Shaping a minibinder for a bacterial DUF5615 protein

The target is a bacterial DUF5615 domain-containing protein: MRLKVDENLPEEVAELLRQAGHDASTVLEQGLGGRADPDIARVCATEGRALLTLDVDFANVRRYSPSDYQGLIVMRLARQDKPHVLGVVRRLIALLEREPVERRLWIVEEERVRVRE

The starting design is a 71-residue minibinder: QKKKKKDRKYKLILMEPWQLKDKNGNDVEVHYFNHFKYNEDEEVDEEEVEKKMKKEMKKMKKKIEKELKKQ

Backbone model:
């Protein structure tokens, strides 16, 4: 699928997604670092990409209606060190093969995903 | 078209990677997912549901281990 990887995630996340056959681009590769959250969301909607981020503000469905995006994937983790994040992303990638993300909010934790349709 | 009156749906997905062994002792990684769907207006004790889902996952893990060790 097509994804945008937010700047708050390790660069290796995009590589893992690409190795799994996804079209991943990153906020930093597009020179969008430091942009406000609404600007990042607009770019994702314009490009037809699901957003993958550590920023829980994107889980606010009143501000970011899931129906307007190709997917909002918000990782809400107990730890944000790189090995931990990558471990969760590997499990997330396996789930992406089985579960629709389009126009949904996924809240991803270490051992569970909450999906809002 | 009128939107069908339907409660918004939530899904709780548990995911657990298992490092198992086949009959030859080789490592096998299994990603198991257990799902629970409910409607927005349902009162659901998510903690109790999660405990039941984890119990089911433990049973499934044992079943998969047995299958991996079969000839």
């Amino acid at each position: 699928m097509r994804l945008k990887v937010d700047e708050n995630l390790p660069e290796e996340v995009a590589e893992l997604l690409r190795q799994a056959g996804h079209d991943a681009s990153t906020v930093l590769e597009q020179g969008l670092g430091g942009r406000a959250d609404p600007d990042i969301a607009r770019v994702c909607a314009t490009e037809g990409r699901a957003l993958l981020t550590l920023d829980v503000d994107f889980a606010n469905v009143r501000r970011y209606s899931p129906s307007d995006y190709q997917g909002l994937i918000v990782m809400r983790l107990a730890r944000q060190d790189k090995p931990h994040v990558l471990g969760v992303v590997r499990r997330l990638i396996a789930l992406l093969e089985r579960e629709p993300v389009e126009r949904r909010l996924w809240i991803v934790e270490e051992e569970r995903v909450r999906v809002r349709e | 078209q009128k939107k069908k009156k339907k409660d918004r749906k939530y899904k709780l997905i548990l995911m657990e990677p298992w490092q198992l062994k086949d009959k030859n002792g080789n490592d096998v990684e299994v990603h198991y997912f257990n799902h629970f769907k409910y409607n927005e207006d349902e009162e659901v004790d998510e903690e109790e549901v999660e405990k039941k889902m984890k119990k089911e996952m433990k049973k499934m893990k044992k079943k998969i281990e047995k299958e991996l060790k079969k000839q």

The target site pairs a strand, Arg112 to Arg116, with a helix bearing Arg91, Ala94, Leu95 and Arg98. Its hydrophobic Leu95, Val113 and Val115 lie among these arginines and the loop residues Glu99, Glu111 and Glu117. The binder's first strand hydrogen-bonds along the target strand's backbone, its second strand meets the target helix, and its own helix offers glutamates to the target's arginines.

All structures and outcomes here are computed, and none has been measured. Each trial makes replacements in the baseline, the best design so far.

1. What happens with E46I in the binder's helix? Result: it is predicted to be harmless but brings no gain, so the baseline stays. Glu46 forms a salt bridge with target Arg114, whereas isoleucine finds no lasting partner. This bridge appears dispensable, perhaps because water competes well for charged groups.

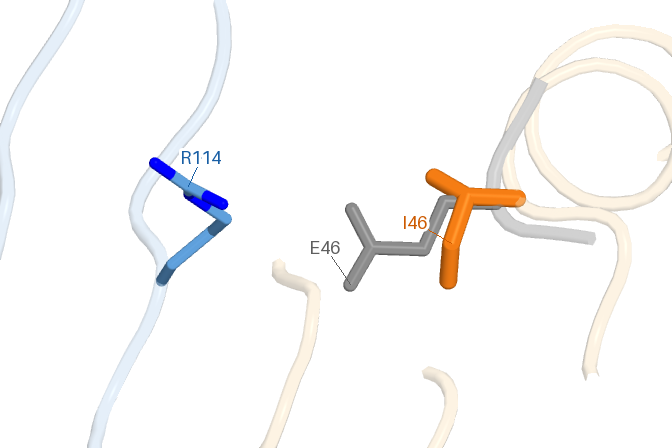
E46I beside target Arg114, with the old side chain in gray, the new one in orange and the target in blue. Dashes in these pictures mark polar contacts in a single prediction; some don't hold up in repeat predictions, and the text doesn't count them.

2. How do E16Q and P17A in the first strand fare? Result: the pair ranks better and joins the baseline. Alanine rests against target Arg91 as proline does, and neither residue at position 16 holds a contact with the target. Removing a negative charge may help, as may relieving a strand of proline, but the contacts do not say which.

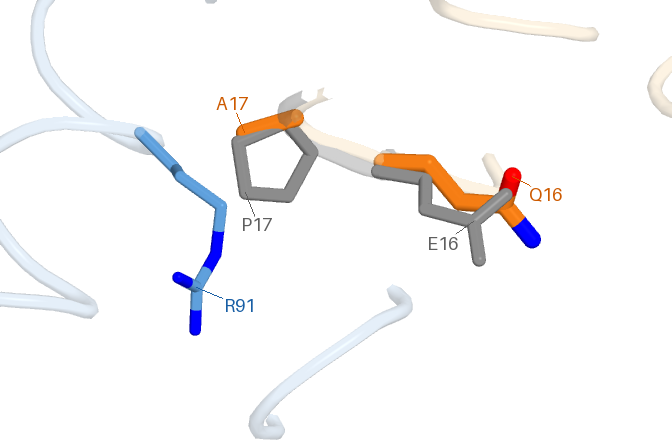
P17A and E16Q, shown with target Arg91.

3. What does N39G do in a binder loop? Result: predicted binding is essentially unchanged, and Asn39 stays. Neither residue engages the target, and the extra backbone freedom of glycine brings no evident advantage.

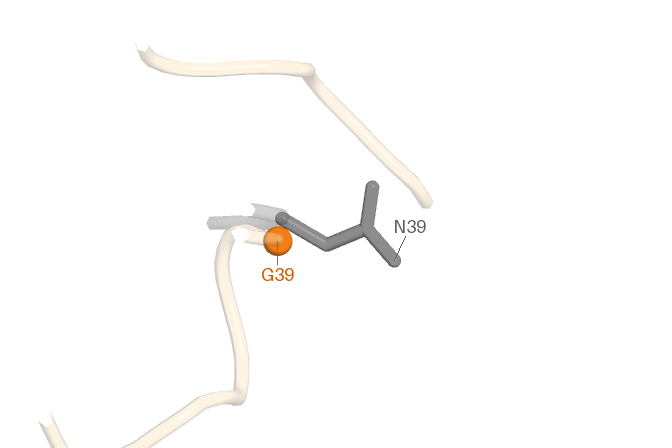
N39G, with no target residue near enough to draw.

4. What follows from F33E in the second strand and E46A in the helix? Result: they are predicted to impair binding severely and are dropped. Phe33 lies across target Ala94, Leu95 and Arg98, while glutamate offers only a salt bridge to Arg98. Binder His31 also loses target Ala94, and Ala46 gives up the bridge to target Arg114. Since losing that bridge is tolerated in trial 1, the missing aromatic cover is the likelier cause.

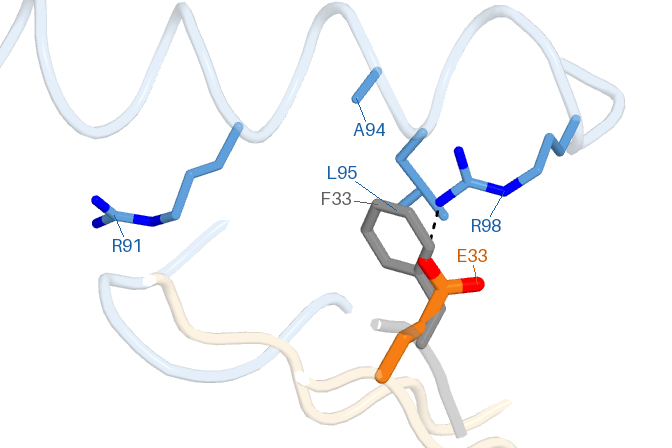
F33E among target Arg91, Ala94, Leu95 and Arg98.

5. How about K4R and R8W in the opening loop, with E46L and E50D in the helix? Result: the set ranks worse and is left behind. Arg4 stays clear of the target, and Trp8 gains contact with target Glu117. Leu46 and Asp50, however, only graze target Arg114 and Arg112, respectively, and both salt bridges disappear. Aspartate keeps the charge but may lack the reach, though no single replacement can be blamed.

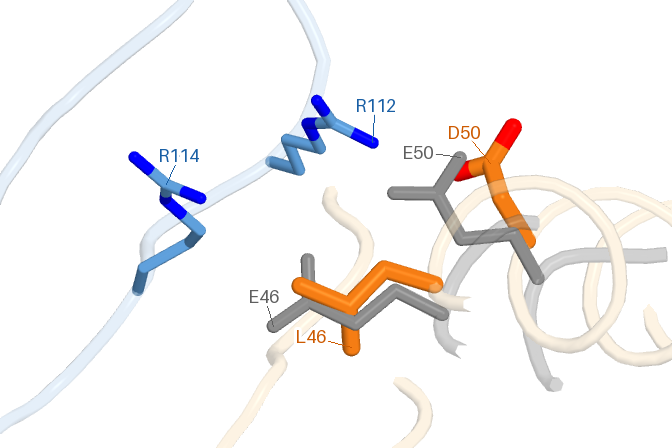
E50D and E46L opposite target Arg112 and Arg114.

6. What is the effect of K9Y in the opening loop and L14E in the first strand? Result: they are expected to reduce affinity, so the baseline holds. Tyr9 loses the backbone hydrogen bond that Lys9 makes with target Glu117. Leu14 leans on target Arg112, but glutamate merely brushes it and Glu111, forming no salt bridge. Either loss could outweigh the contacts gained elsewhere.

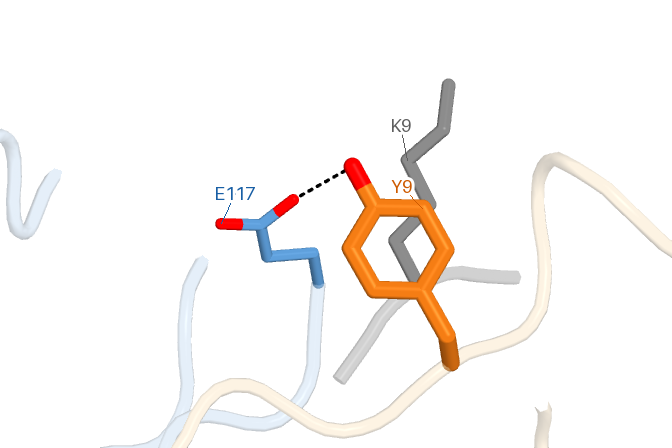
K9Y next to target Glu117.

7. What comes of K11W and H31W, one in each strand? Result: the pair is predicted to be harmless, with no advantage, and is not kept. Trp11 retains the backbone bond to target Val115 and trades lysine's salt bridge with target Glu99 for contact with Arg104 and Glu117. Trp31 keeps histidine's contact with target Arg91 but loses Ala94. Gains and losses may roughly cancel.

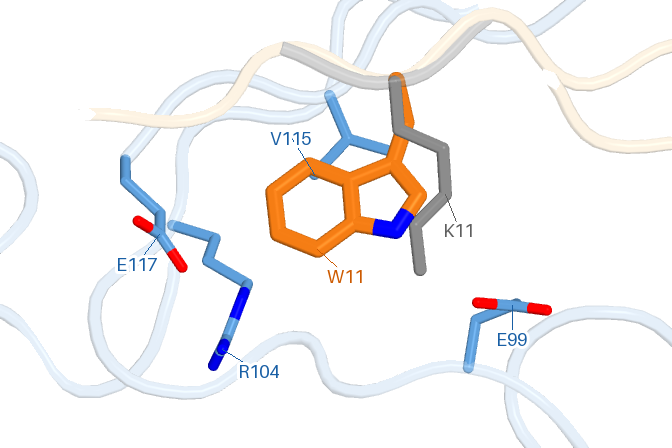
K11W with target Glu99, Arg104, Val115 and Glu117.

8. How does the first strand take I13H and L14Y? Result: the combination is predicted to be harmful and is set aside. His13 still meets target Leu95 and Glu99 and adds Val115, while Tyr14 stays against target Arg112. Nearby, binder Met15 loses its backbone bond to target Glu111. A polar ring may suit this hydrophobic patch poorly, or either new ring may disturb the strand pairing.

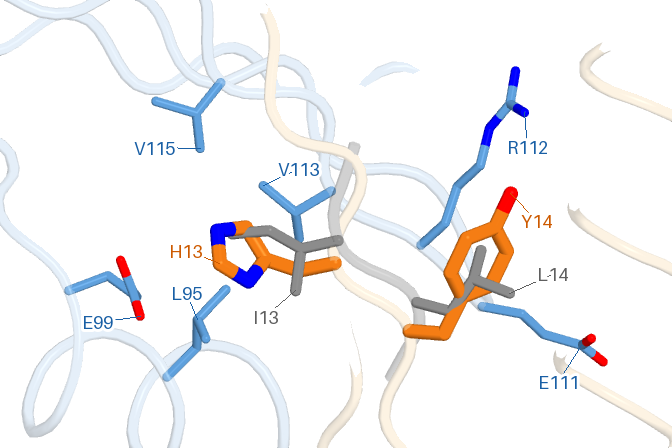
I13H and L14Y with target Leu95, Glu99, Glu111, Arg112, Val113 and Val115.

9. What does Y10K do in the first strand? Result: it is predicted to improve binding and enters the baseline. Both tyrosine and lysine lie against target Arg116, but lysine brings a positive charge close to another. That would ordinarily be unfavorable, so the contacts do not explain the gain.

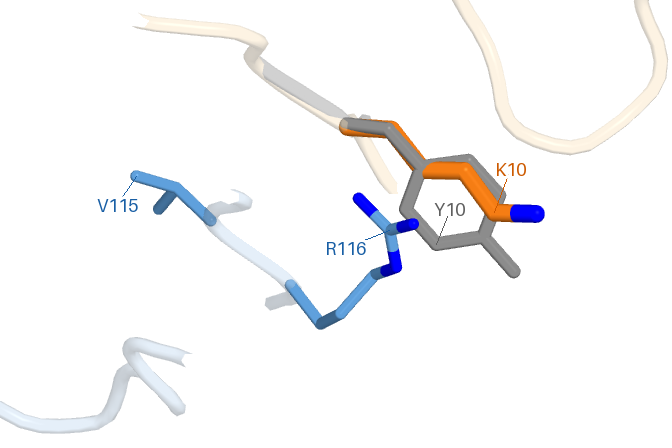
Y10K beside target Val115 and Arg116.

10. What about A17D in the first strand and V30P in the second? Result: the design ranks far worse, and neither is retained. Ala17 and Asp17 both just skim target Arg91, and position 30 is off the interface either way. The contacts offer little explanation. Proline lacks the backbone hydrogen used in strand pairing and aspartate is a poor strand former, so the binder's own sheet may suffer.

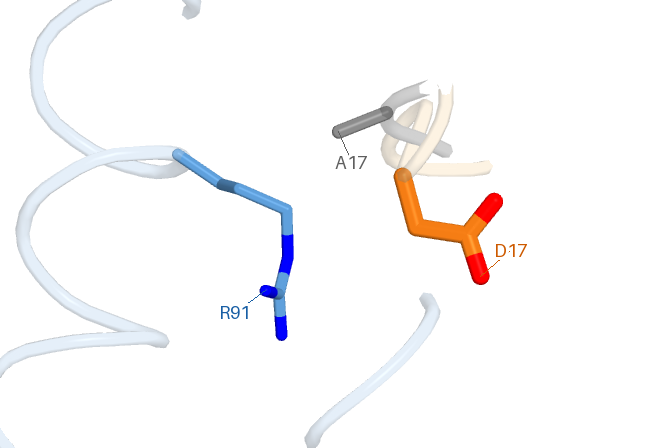
A17D near target Arg91.

11. How do N34D in the second strand and K70Q near the helix end fare? Result: they are expected to enhance affinity, and both carry forward. Neither position contacts the target consistently, before or after. Elsewhere, binder Ile13 gains contact with target Val113 and binder Gln16 hydrogen-bonds to target Glu111, while binder His35 loses its bond to target Glu99. The benefit may be indirect, perhaps because a less positive binder suits this arginine-rich site.

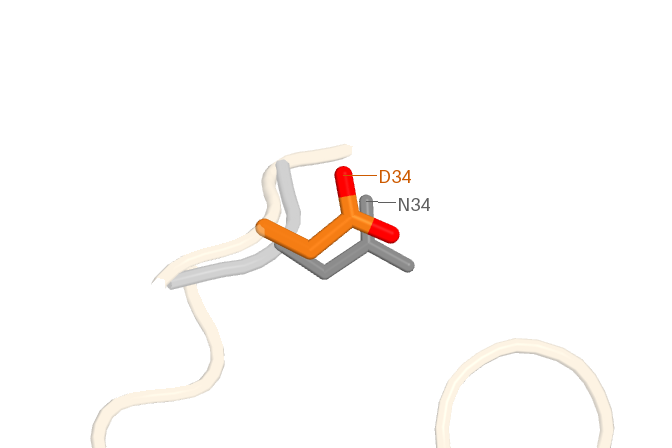
N34D, with no target residue within drawing range.

12. What happens with K10M in the first strand and Q70K in the helix? Result: the pair is predicted to be very harmful and is discarded. Methionine removes the like-charge pairing with target Arg116 and touches Arg114 as well, while position 70 remains away from the target. Yet binder Lys3 loses a salt bridge to target Glu117, and the recent Ile13 contact and Gln16 hydrogen bond vanish. Those losses may matter, but the two replacements cannot be separated.

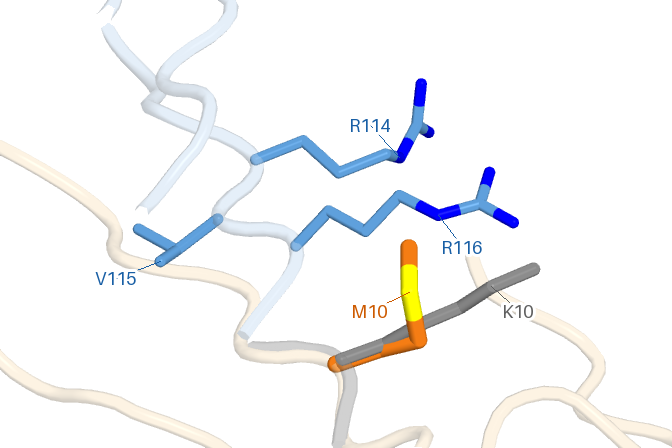
K10M alongside target Arg114, Val115 and Arg116.

13. What does Q16E, restoring a starting residue in the first strand, do alone? Result: it is predicted to impair binding, so Gln16 stays. Glutamine rests against target Glu111 and hydrogen-bonds to it. Glutamate has nearly the same shape, but it cannot donate that bond and sets two negative charges side by side. This isolated comparison favors the neutral amide and suggests that E16Q contributes in trial 2.

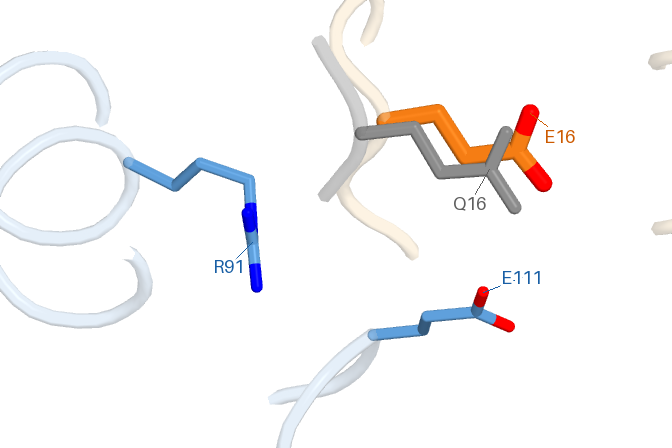
Q16E with target Arg91 and Glu111.

14. How do K11Y and I13L in the first strand compare with the baseline? Result: they rank far worse and are not adopted. Tyr11 exchanges the salt bridge to target Glu99 for hydrogen bonds to target Arg104 and Glu117. Leu13 touches the same residues as isoleucine, while binder His31 loses target Ala94. Trial 7 gives up the same bridge without a net penalty, so isoleucine's strand-favoring branched shape may matter, although Tyr11 could also be responsible.

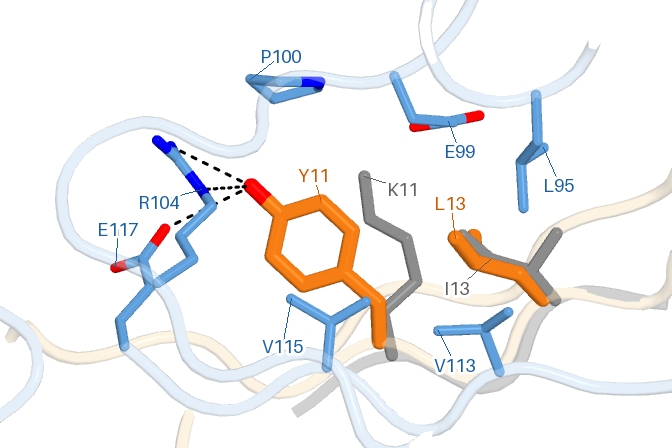
I13L and K11Y amid target residues including Leu95, Glu99, Arg104, Val113, Val115 and Glu117.

15. What if K11W comes with its strand neighbor L12M? Result: affinity is expected to fall sharply, and the baseline stands. Trp11 again swaps the bridge to target Glu99 for contact with Arg104 and Glu117, and Met12 meets target Arg112 as leucine does. Binder Ile13 loses side-chain contact with target Val113, and binder Gln16 loses its bond to target Glu111. The contrast with trial 7 could reflect Met12, the absence of Trp31 or the changed baseline.

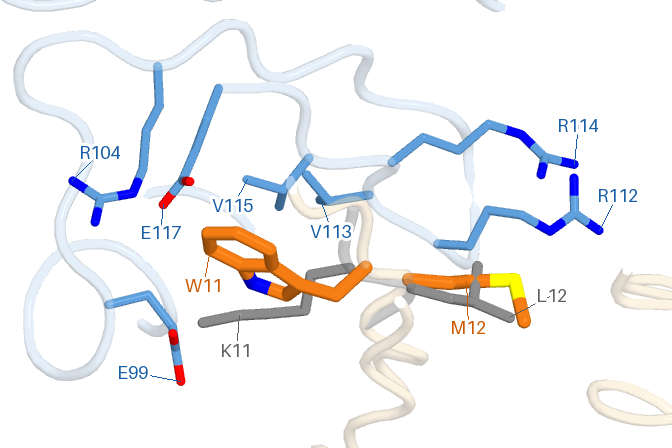
K11W and L12M with target residues including Glu99, Arg104, Arg112, Val115 and Glu117.

16. What comes of K9W in the opening loop and E46Y in the helix? Result: they are predicted to impair binding greatly, and both are dropped. Trp9 spreads over target Ile107, Arg114, Val115 and Arg116 but loses the backbone bond to Glu117. Tyr46 abandons salt bridges to target Arg114 and Arg116. Binder Lys10 now bonds to the backbone of target Val115, suggesting that the strand pairing shifts unfavorably.

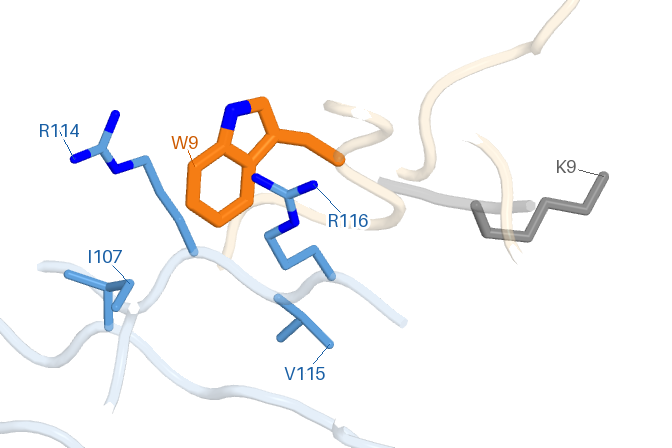
K9W with target Ile107, Arg114, Val115 and Arg116, the old binder overlaid on the new pose.

17. What is the effect of K10Y in the first strand, D27P and K37P in the second, and E50I in the helix? Result: the set is predicted to be helpful and becomes the baseline. Tyr10 lies against target Arg116 without a like charge. Ile50 keeps contact with target Arg112 but loses the salt bridge, which binder Glu46 takes up, and binder His35 regains its bond to target Glu99. Positions 27 and 37 remain off the interface, where proline might stiffen the binder. No replacement earns individual credit, particularly as lysine outranks tyrosine in trial 9.

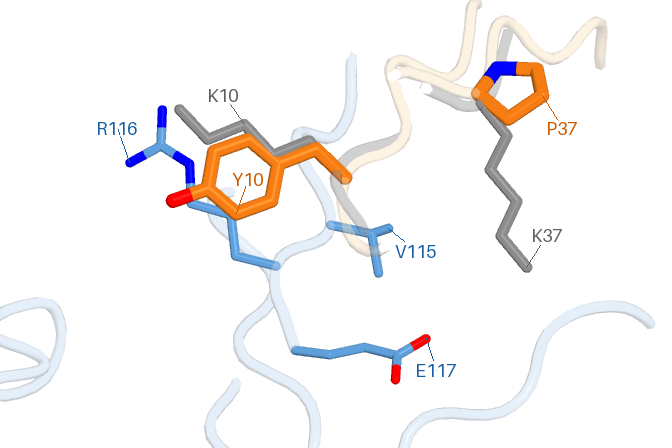
K10Y and K37P, shown with target Val115, Arg116 and Glu117.

The best design overall comes from trial 17: QKKKKKDRKYKLILMQAWQLKDKNGNPVEVHYFDHFPYNEDEEVDEEEVIKKMKKEMKKMKKKIEKELKQQ

It carries E16Q, P17A, D27P, N34D, K37P, E50I and K70Q, with position 10 back at tyrosine. It ranks far better than the start, and its interface is predicted with confidence.

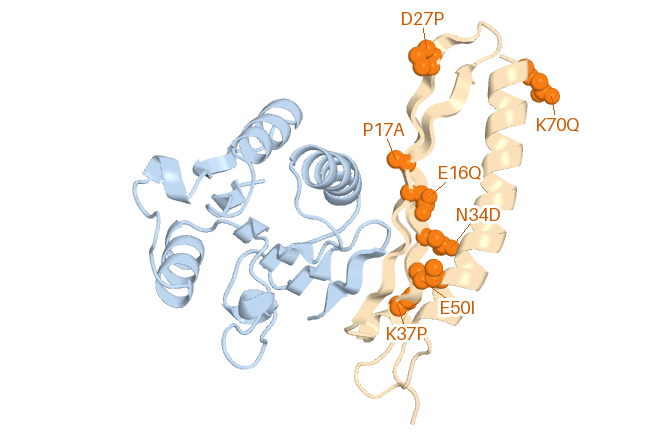
The final complex, with the target in pale blue, the binder in pale orange and side chains that differ from the start as orange spheres.

The predictions favor a binder that pairs with the target strand, using the backbone at positions 9, 11, 13 and 15 to bond with target Glu117, Val115, Val113 and Glu111. Hydrophobic binder residues Ile13, Met15 and Phe33 cover the patch around target Ala94, Leu95, Val113 and Val115. At position 16, a neutral hydrogen-bond donor is preferred to an acid beside target Glu111.

Around this core, the favored design sets Lys11 and His35 against target Glu99, Lys54 against target Glu111, and Glu46 and Glu47 against the arginines of the target strand. Individual salt bridges appear negotiable: position 50 can be hydrophobic when nearby acids serve target Arg112. Position 10 accepts lysine or tyrosine, depending on the other replacements.

The predictions discourage aromatics at binder position 9, substitutes for Ile13 or Leu14, an acid at 33 and proline at 30, though each warning comes from combined replacements. New side-chain contacts do not rescue designs that lose a backbone bond to the target, so the strand pairing and its hydrophobic cover are the first things to preserve.